# Minibinder changes against an actinomycete transcriptional repressor

The target was a transcriptional repressor from Actinomycetes, or possibly one domain of it.

Target sequence: MTAHTRLALRLTPQRRAVLEALRASHDHPTAAELLSRVQQRSPGVGPATVYRTLGLLVRSGLAIEVNIGDGGGARYDGNTGPHDHLVCTRCRRVVDIVQPRPDLSGVAGTGFAVTGYDLLVYGICPDCQERWGTADAEETYPC

Starting binder: PPPQRFDTWDSLRRFARAAIEERGWTLEQVAEVWAAGVDDPEDAEFYREAARGKVPFFSELLAQ

The predicted pose of the binder on its target:
Amino acid sequence: MTAHTRLALRLTPQRRAVLEALRASHDHPTAAELLSRVQQRSPGVGPATVYRTLGLLVRSGLAIEVNIGDGGGARYDGNTGPHDHLVCTRCRRVVDIVQPRPDLSGVAGTGFAVTGYDLLVYGICPDCQERWGTADAEETYPC
Amino acid sequence: PPPQRFDTWDSLRRFARAAIEERGWTLEQVAEVWAAGVDDPEDAEFYREAARGKVPFFSELLAQ
């Protein structure tokens, strides 16, 4: 993307390593998880650099910060196209979905100047369905 | 020569836990040790901001 390329002119080799590791990560890692992945190829990259780079990437539109409210800290998505997120309530896996923008007409009637939205959809992922079914009570009686 | 001893999540966690639990250090005291160990002044300032609660770094680090 042209804007992405122009913003990348300020990425040092270490910052580029963080971006590349994030874009290769399709499971929406935390900063801690991403740090260990970055260090497999670039062992000189430290924790402060990873956290600061993620902040830069989010401010620059090269990453999306996702907070799923599980107390585990923010997760990061290197896929910046328009999409929303599905969260598995069993395994906490986060999956991207692409869908039409939701109808916000009820909010517009409030007089608020709308500046954005976040959408998290909760459910049971296919792997957890195969193990436990779709009912929350089935996990207490698995076998 | 200054060692790069604070370059992994586990090294930061082990140091912070020992400093707090055994010595009674504040988060600011822990962050100053880390800040002194990095060359980039923006990395040093990141640790100081974390100690002030501006980012959730310590809560994530010490959770486990």

Every structure and outcome here reflects a computer model's view of the interface, and none was measured in a lab.

## The patch around the target's P47 and Y51

Round 1 made the changes L12N/F57R in the starting binder. L12, in helix 1, had rested against the target's P47, and F57, in helix 4, against the target's Y51. Predicted affinity fell sharply. The model could no longer place the binder with confidence. Two hydrophobic side chains had become polar where they faced rings, a likely mismatch, though neither change could be blamed individually.

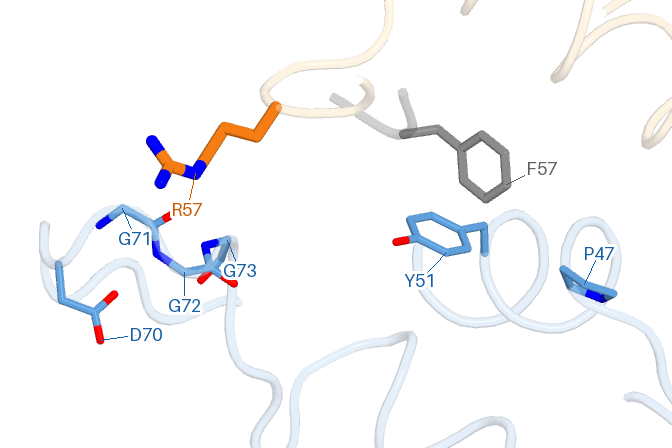
F57R, with the variant laid onto the earlier pose near the target's P47, Y51 and G73, showing the old side chain in gray, the new one in orange and target residues in blue. Dashes in these pictures mark polar contacts in a single prediction; the text goes by what most predictions agree on, which may be fewer bonds.

Round 2 tried Y47W/E60D. The binder's Y47, in helix 3, had lain against the target's A48 and hydrogen-bonded to its backbone, while E60, in helix 4, had hydrogen-bonded to the target's Y51 and touched G73. The pair was predicted to diminish binding. W47 contacted the target's P47 and A48 without the hydrogen bond, and the shorter D60 still bonded to Y51 but no longer reached G73. The binder's D43 also lost its hydrogen bond to the target's T49. Any of these losses could have contributed.

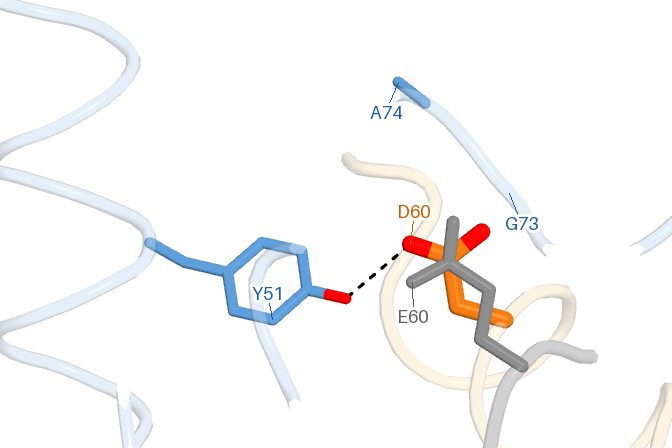
E60D beside the target's Y51, G73 and A74.

In round 3, Y47R/F57M replaced the binder's aromatic rings that had met the target's A48 and Y51, respectively. A large drop in predicted affinity followed, and no reliable bound arrangement emerged. Flexible chains may have been poor substitutes for flat rings, with arginine also bringing a charge to a largely nonpolar patch.

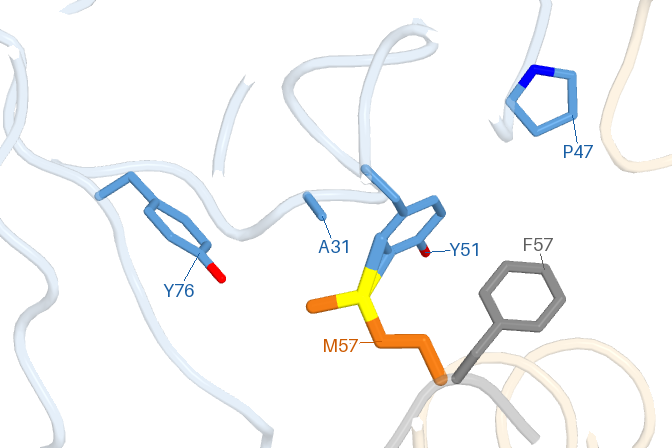
F57M among the target's A31, P47, Y51 and Y76.

## Helix 1, helix 3 and the loops leading into them

Round 4 combined V38A/E42L. The binder's V38 sat in a loop with no lasting target contact, and its E42, in helix 3, had formed salt bridges with the target's R15 and R52. Predicted affinity fell. A38 stayed off the target, L42 only grazed the arginines, and the binder's Y47 lost its hydrogen bond to the target's A48 backbone. The missing salt bridges were conspicuous, but the smaller side chain at position 38 might instead have altered the binder's own packing.

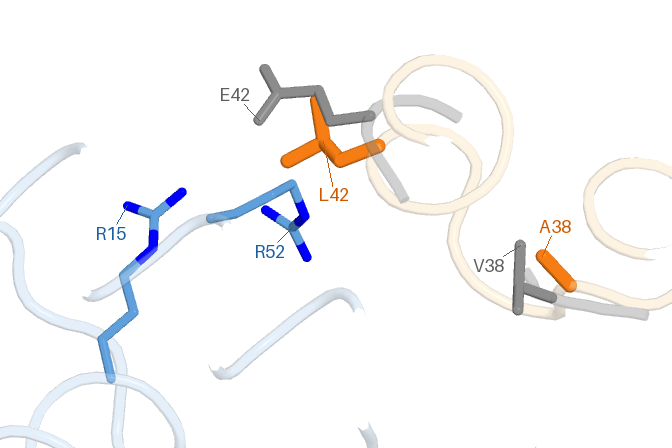
E42L and V38A, with the target's R15 and R52.

Round 5 tested W9K alone, at a helix 1 position where the binder's tryptophan had nestled against the target's A32 and Y51. This change was predicted to diminish binding greatly. The binder's placement became uncertain, probably because a slender, charged lysine could not supply the broad nonpolar face of the indole ring.

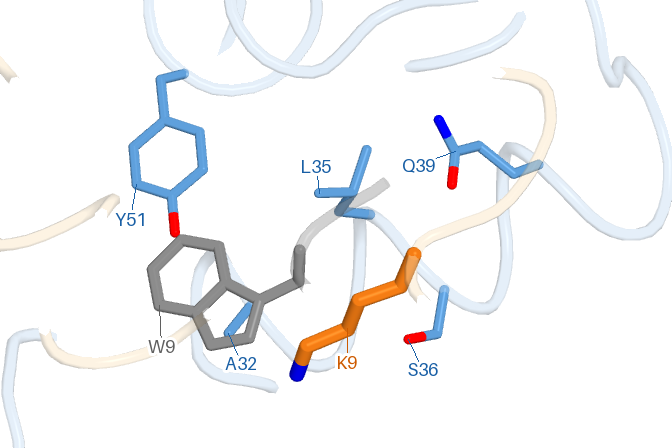
W9K near the target's A32, L35, Q39 and Y51.

Round 6 introduced R23H/D39E, in the binder's helix 1 and the loop before helix 3. Neither original residue had maintained contact with the target. Predicted affinity was essentially unchanged. The replacements stayed clear of the interface too, which plausibly explained the indifference, and the starting design remained the running best.

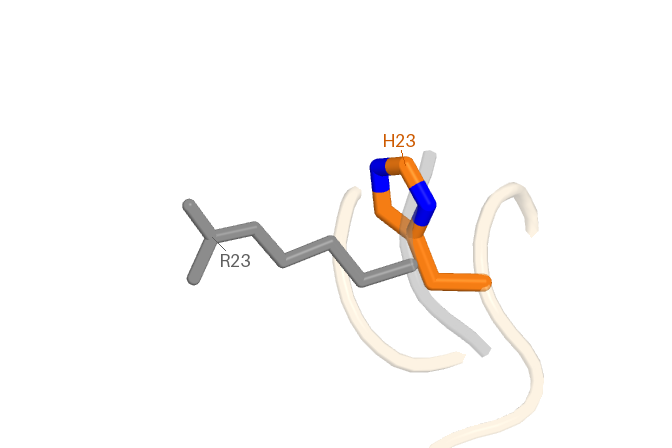
R23H, with no target residue close enough to be drawn.

Round 7 made E42L/A51P, both in the binder's helix 3. E42 had paired with the target's R15 and R52, whereas the binder's A51 had made no consistent contact. The combination was predicted to diminish binding. L42 leaned on R52 without a salt bridge, and P51 remained away from the target. Proline lacks the backbone NH that a helix uses for hydrogen bonding, so it may have disturbed helix 3, although its effect was not isolated.

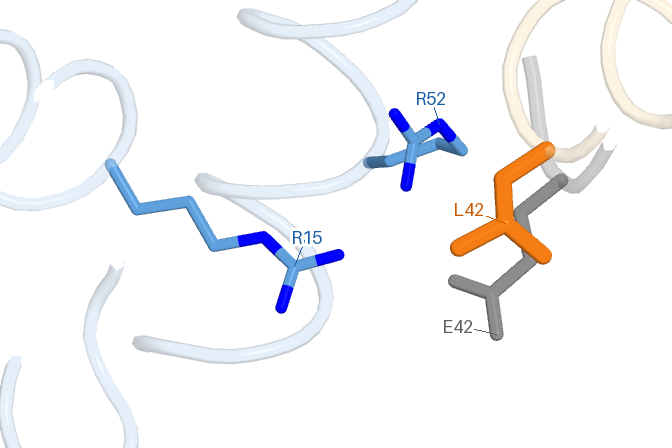
E42L facing the target's R15 and R52.

Round 8 paired Y47W/F57I, altering the binder tyrosine bonded to the target's A48 backbone and the phenylalanine lying on the target's Y51. Predicted affinity fell steeply, leaving no trustworthy model of the complex. W47 had still allowed a defined complex in round 2, so suspicion fell on the branched isoleucine, or on the combination. Hydrophobicity alone did not seem sufficient here.

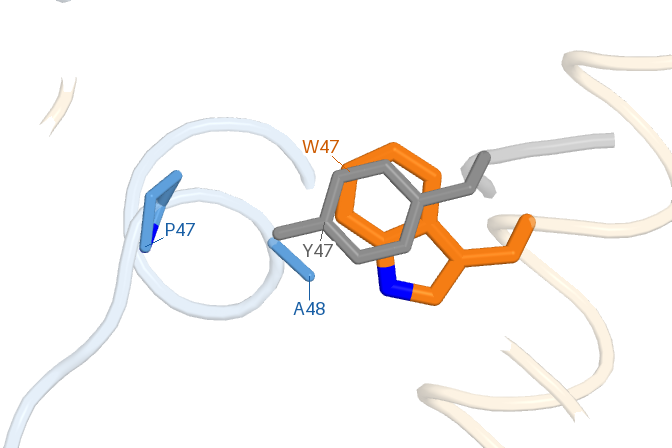
Y47W next to the target's P47 and A48.

## The N-terminal loop and the start of helix 1

In round 9 the only change was F6I, in the binder's N-terminal loop, where phenylalanine had just brushed the target's P47. It was predicted to boost binding, and the variant became the running best. I6 had no persistent target contact of its own, but the binder's W9 now also reached the target's L35, and F57 reached the target's P47. The benefit was apparently indirect: removing a bulky ring at the edge may have let the central aromatics settle more closely.

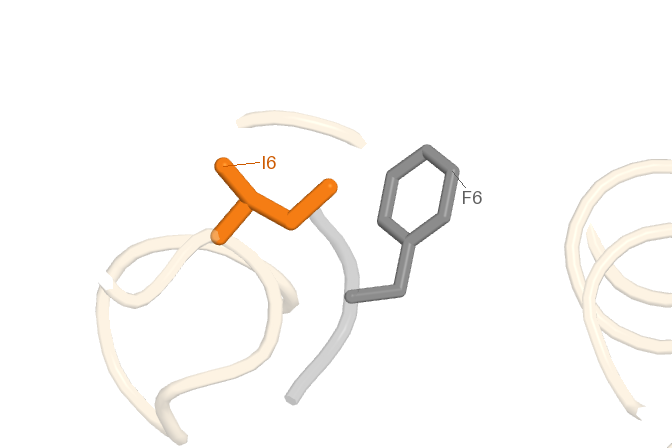
F6I, with the old binder laid onto the new pose and no target residue close enough to be drawn.

Round 10 applied W9L to this running best, in which the binder's W9 covered the target's A32, L35 and Y51. Predicted affinity fell by a wide margin. Leucine still met A32 and L35 and picked up the target's P47, but lost Y51, and the binder's E60 lost its hydrogen bond to that same tyrosine. Leucine was probably too small to span the site as tryptophan had.

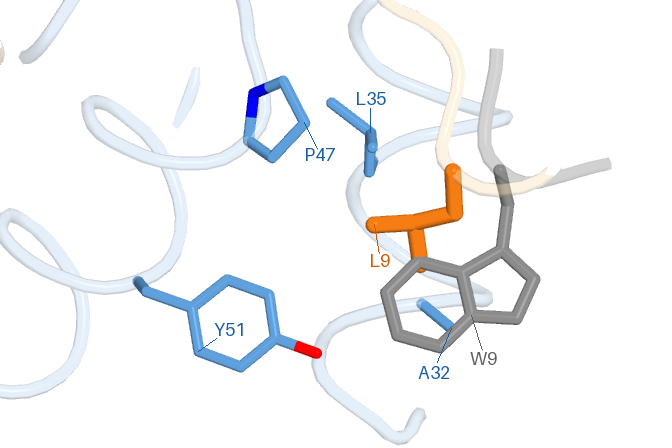
W9L among the target's A32, L35, P47 and Y51.

## Helix 3 and the loops at the rim

Round 11 examined E42L by itself, replacing the binder glutamate that had formed salt bridges with the target's R15 and R52 and also lain along R52. Predicted affinity held about level, and the running best kept E42. Leucine preserved only the packing against R52. The salt bridges therefore seemed dispensable, perhaps because exposed ion pairs gain little over their interactions with water. This pointed toward V38A and A51P as the costly changes in rounds 4 and 7, although those rounds had used the starting background.

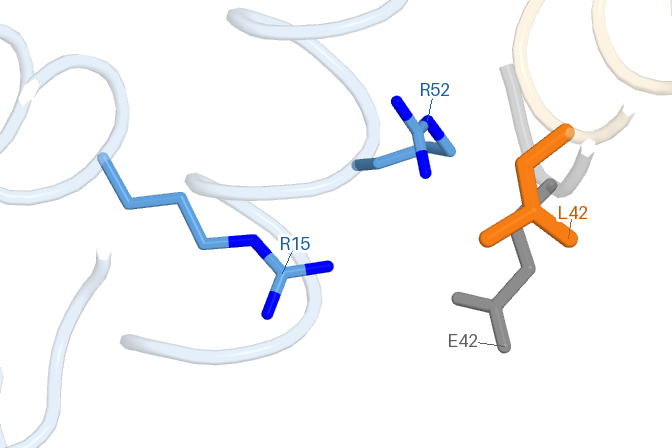
E42L alongside the target's R15 and R52.

Round 12 brought in D40P/Y47F. In the running best, the binder's loop residue D40 made only glancing contact with the target's R52, and Y47 sat against the target's P47 and A48. Together the changes were predicted to diminish binding. P40 had no stable contact, and F47 retained only the target's P47. The binder's F46 gained contact with that proline, while E42 lost both salt bridges. A stiffer loop or the missing hydroxyl could have shifted helix 3, but the round did not distinguish them.

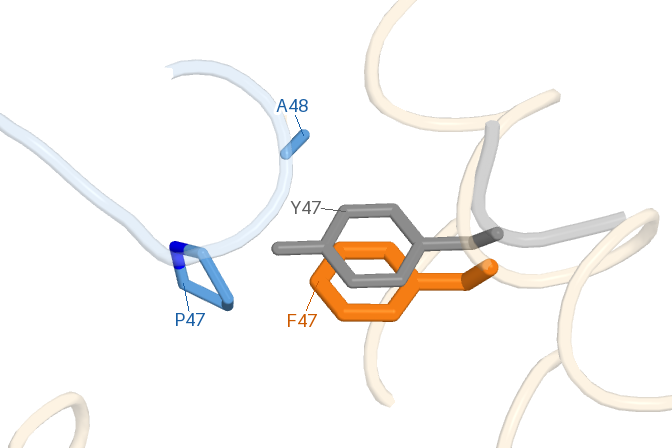
Y47F beside the target's P47 and A48.

Round 13 changed two binder loops with D7N/V55N. D7 had made a backbone hydrogen bond to the target's Q39, and V55 had had no regular target contact. Predicted affinity rose, and both changes joined F6I in the running best. N7 kept the Q39 bond and added hydrogen bonds to the backbone of the target's P43 and V45. N55 stayed off the target, and the binder's E42 gave up its salt bridge to the target's R15. Unlike aspartate, asparagine has a side chain that can donate hydrogen bonds to backbone carbonyls. That made D7N the likelier source of the gain, though it was never tested without V55N.

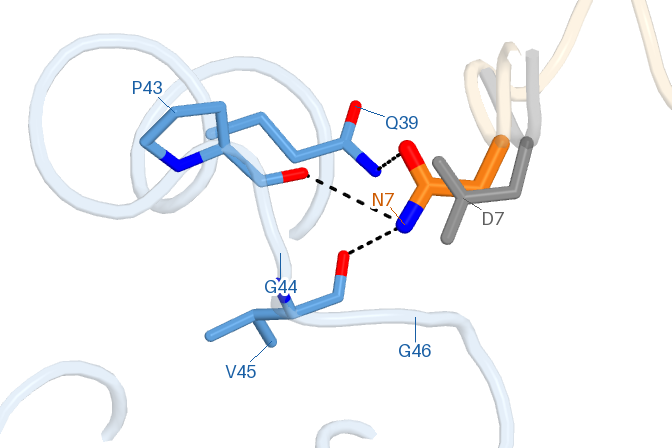
D7N beside the target's Q39 and the stretch from P43 to G46.

## The surface around the target's Y51 and R52

Round 14 added a hydroxyl with F46Y, in helix 3, where the binder's phenylalanine had fitted against the target's A48, Y51 and R52. The change was predicted to diminish binding severely. Tyrosine touched the same residues, so the contacts did not explain the loss. One possibility was that the hydroxyl was crowded or buried without a partner.

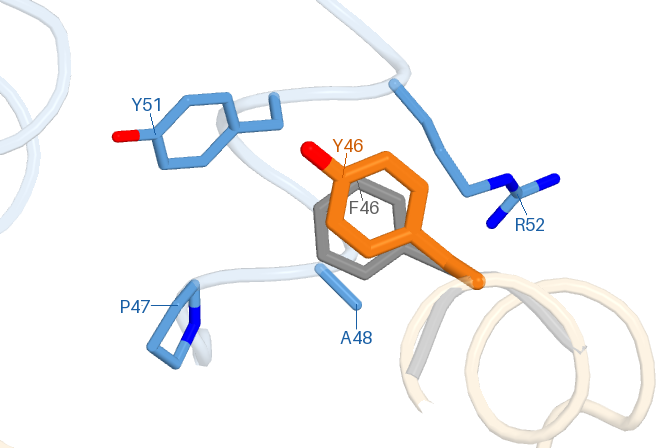
F46Y among the target's P47, A48, Y51 and R52.

Round 15 reversed a charge with E60R. The binder's E60 had hydrogen-bonded to the target's Y51 and rested on G73. The fall in predicted affinity was large. Arginine lay against Y51 without the hydrogen bond and no longer touched G73. Elsewhere, the binder's W9 lost the target's L35, while E42 regained its salt bridge to the target's R15. A carboxylate can accept a hydrogen bond from a tyrosine hydroxyl, a role that the longer, positive arginine presumably could not fill.

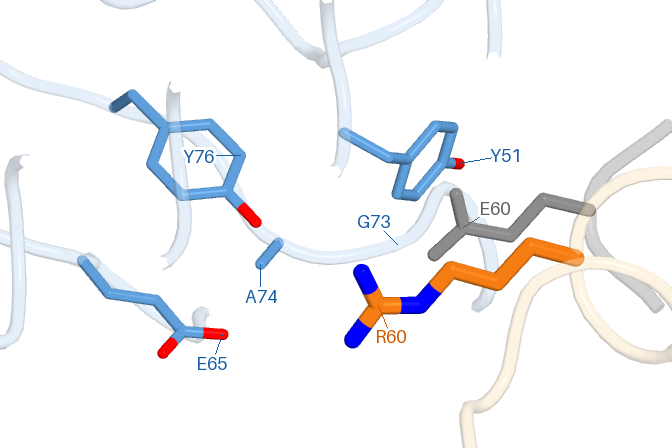
E60R near the target's Y51, E65, G73 and Y76.

Round 16 tested D43M/F57M. The binder's D43, in helix 3, had touched the target's A48, hydrogen-bonded to T49 and formed a salt bridge with R52, while F57 had covered the target's P47 and Y51. Predicted affinity dropped substantially. M43 kept only the A48 contact, whereas M57 retained both of its partners. Other contacts rearranged: the binder's E42 and E49 gained salt bridges to the target's R15 and R52, respectively, D40 lost its bridge to R52, and E60 traded packing on the target's G73 for packing on Y51. Losing the polar interactions of D43 was a plausible cause, but F57M had also been part of a large decline in round 3.

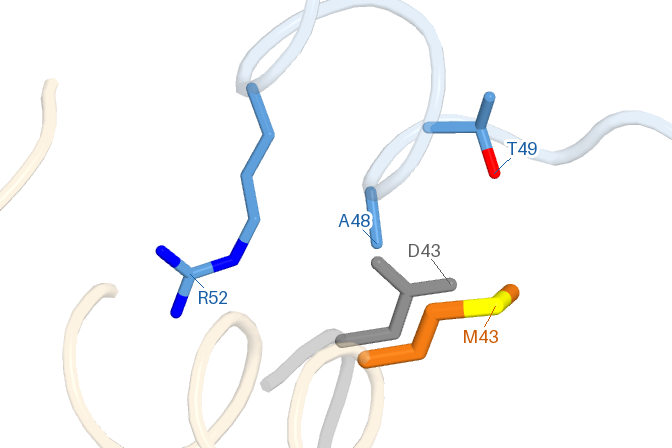
D43M facing the target's A48, T49 and R52.

In round 17, W9T replaced the binder tryptophan spanning the target's A32, L35 and Y51. It was predicted to diminish binding markedly. Threonine scarcely reached A32 and L35 and missed Y51 altogether. Taken with the lysine and leucine variants, this suggested a need for a large aromatic surface at position 9.

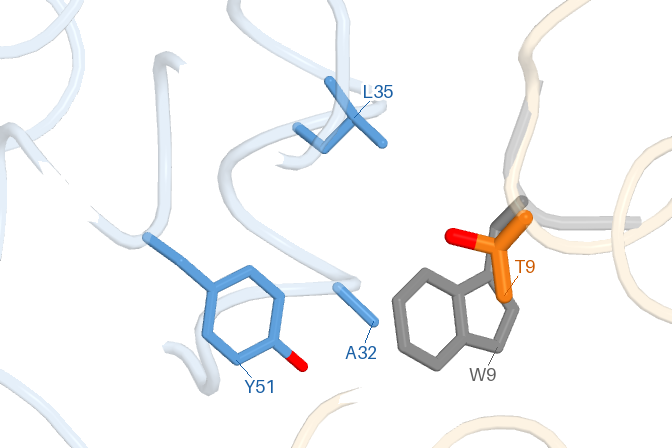
W9T near the target's A32, L35 and Y51.

Round 18 made E60G, removing the binder side chain that had bonded to the target's Y51 and touched G73. Predicted affinity fell a long way. Glycine made no sustained contact with the target and may also have loosened helix 4. As with arginine, the lost hydrogen bond to Y51 was a likely contributor.

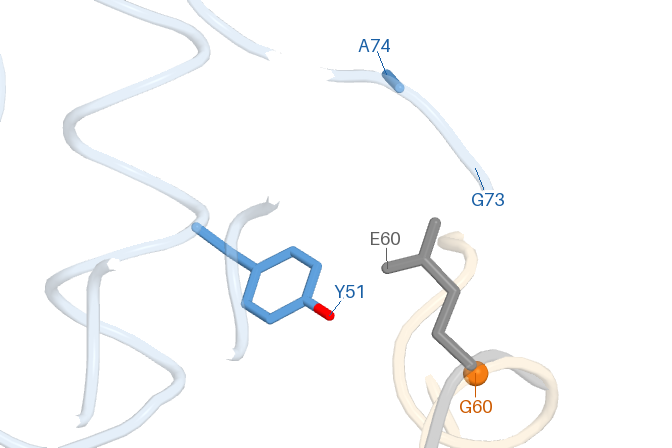
E60G opposite the target's Y51, G73 and A74.

## The whole interface

The best design overall came from round 13 and carried F6I/D7N/V55N. Its predicted affinity was far above that of the starting binder, and its interface was modelled with confidence.

Final binder: PPPQRINTWDSLRRFARAAIEERGWTLEQVAEVWAAGVDDPEDAEFYREAARGKNPFFSELLAQ

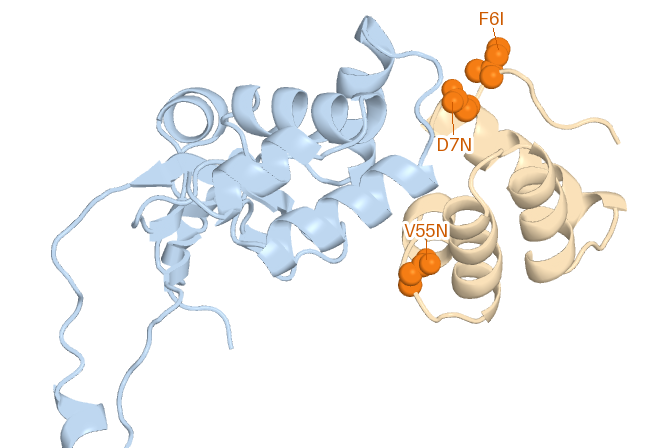
The whole final complex, with the target in pale blue, the binder in pale orange and the side chains that differ from the start as orange spheres.

The predictions favored a binder that surrounded the target's Y51 with aromatic rings. The clearest preferences were tryptophan at binder position 9, spanning the target's A32, L35 and Y51, and phenylalanine at 46, against the target's A48, Y51 and R52. The binder's L12, Y47, P56 and F57 completed the cover over the target's P47, A48 and Y51. Keeping L12, Y47 and F57 looked prudent, although they were only ever changed in pairs with another position.

Around that core, the predictions favored glutamate at binder position 60, to bond with the target's Y51 and reach G73. With less direct evidence, they also favored aspartate at 43 for the target's T49 and R52, and asparagine at 7 for the target's Q39 and the backbone of P43 and V45. Isoleucine was preferred to phenylalanine at binder position 6, while position 42 accepted leucine in place of its salt bridges.

The changes most clearly disfavored in the binder were smaller or charged residues at 9, an added hydroxyl at 46, and removal or reversal of the charge at 60. Prolines at 40 and 51 and alanine at 38 also warranted caution, since each appeared only in a pair predicted to diminish binding.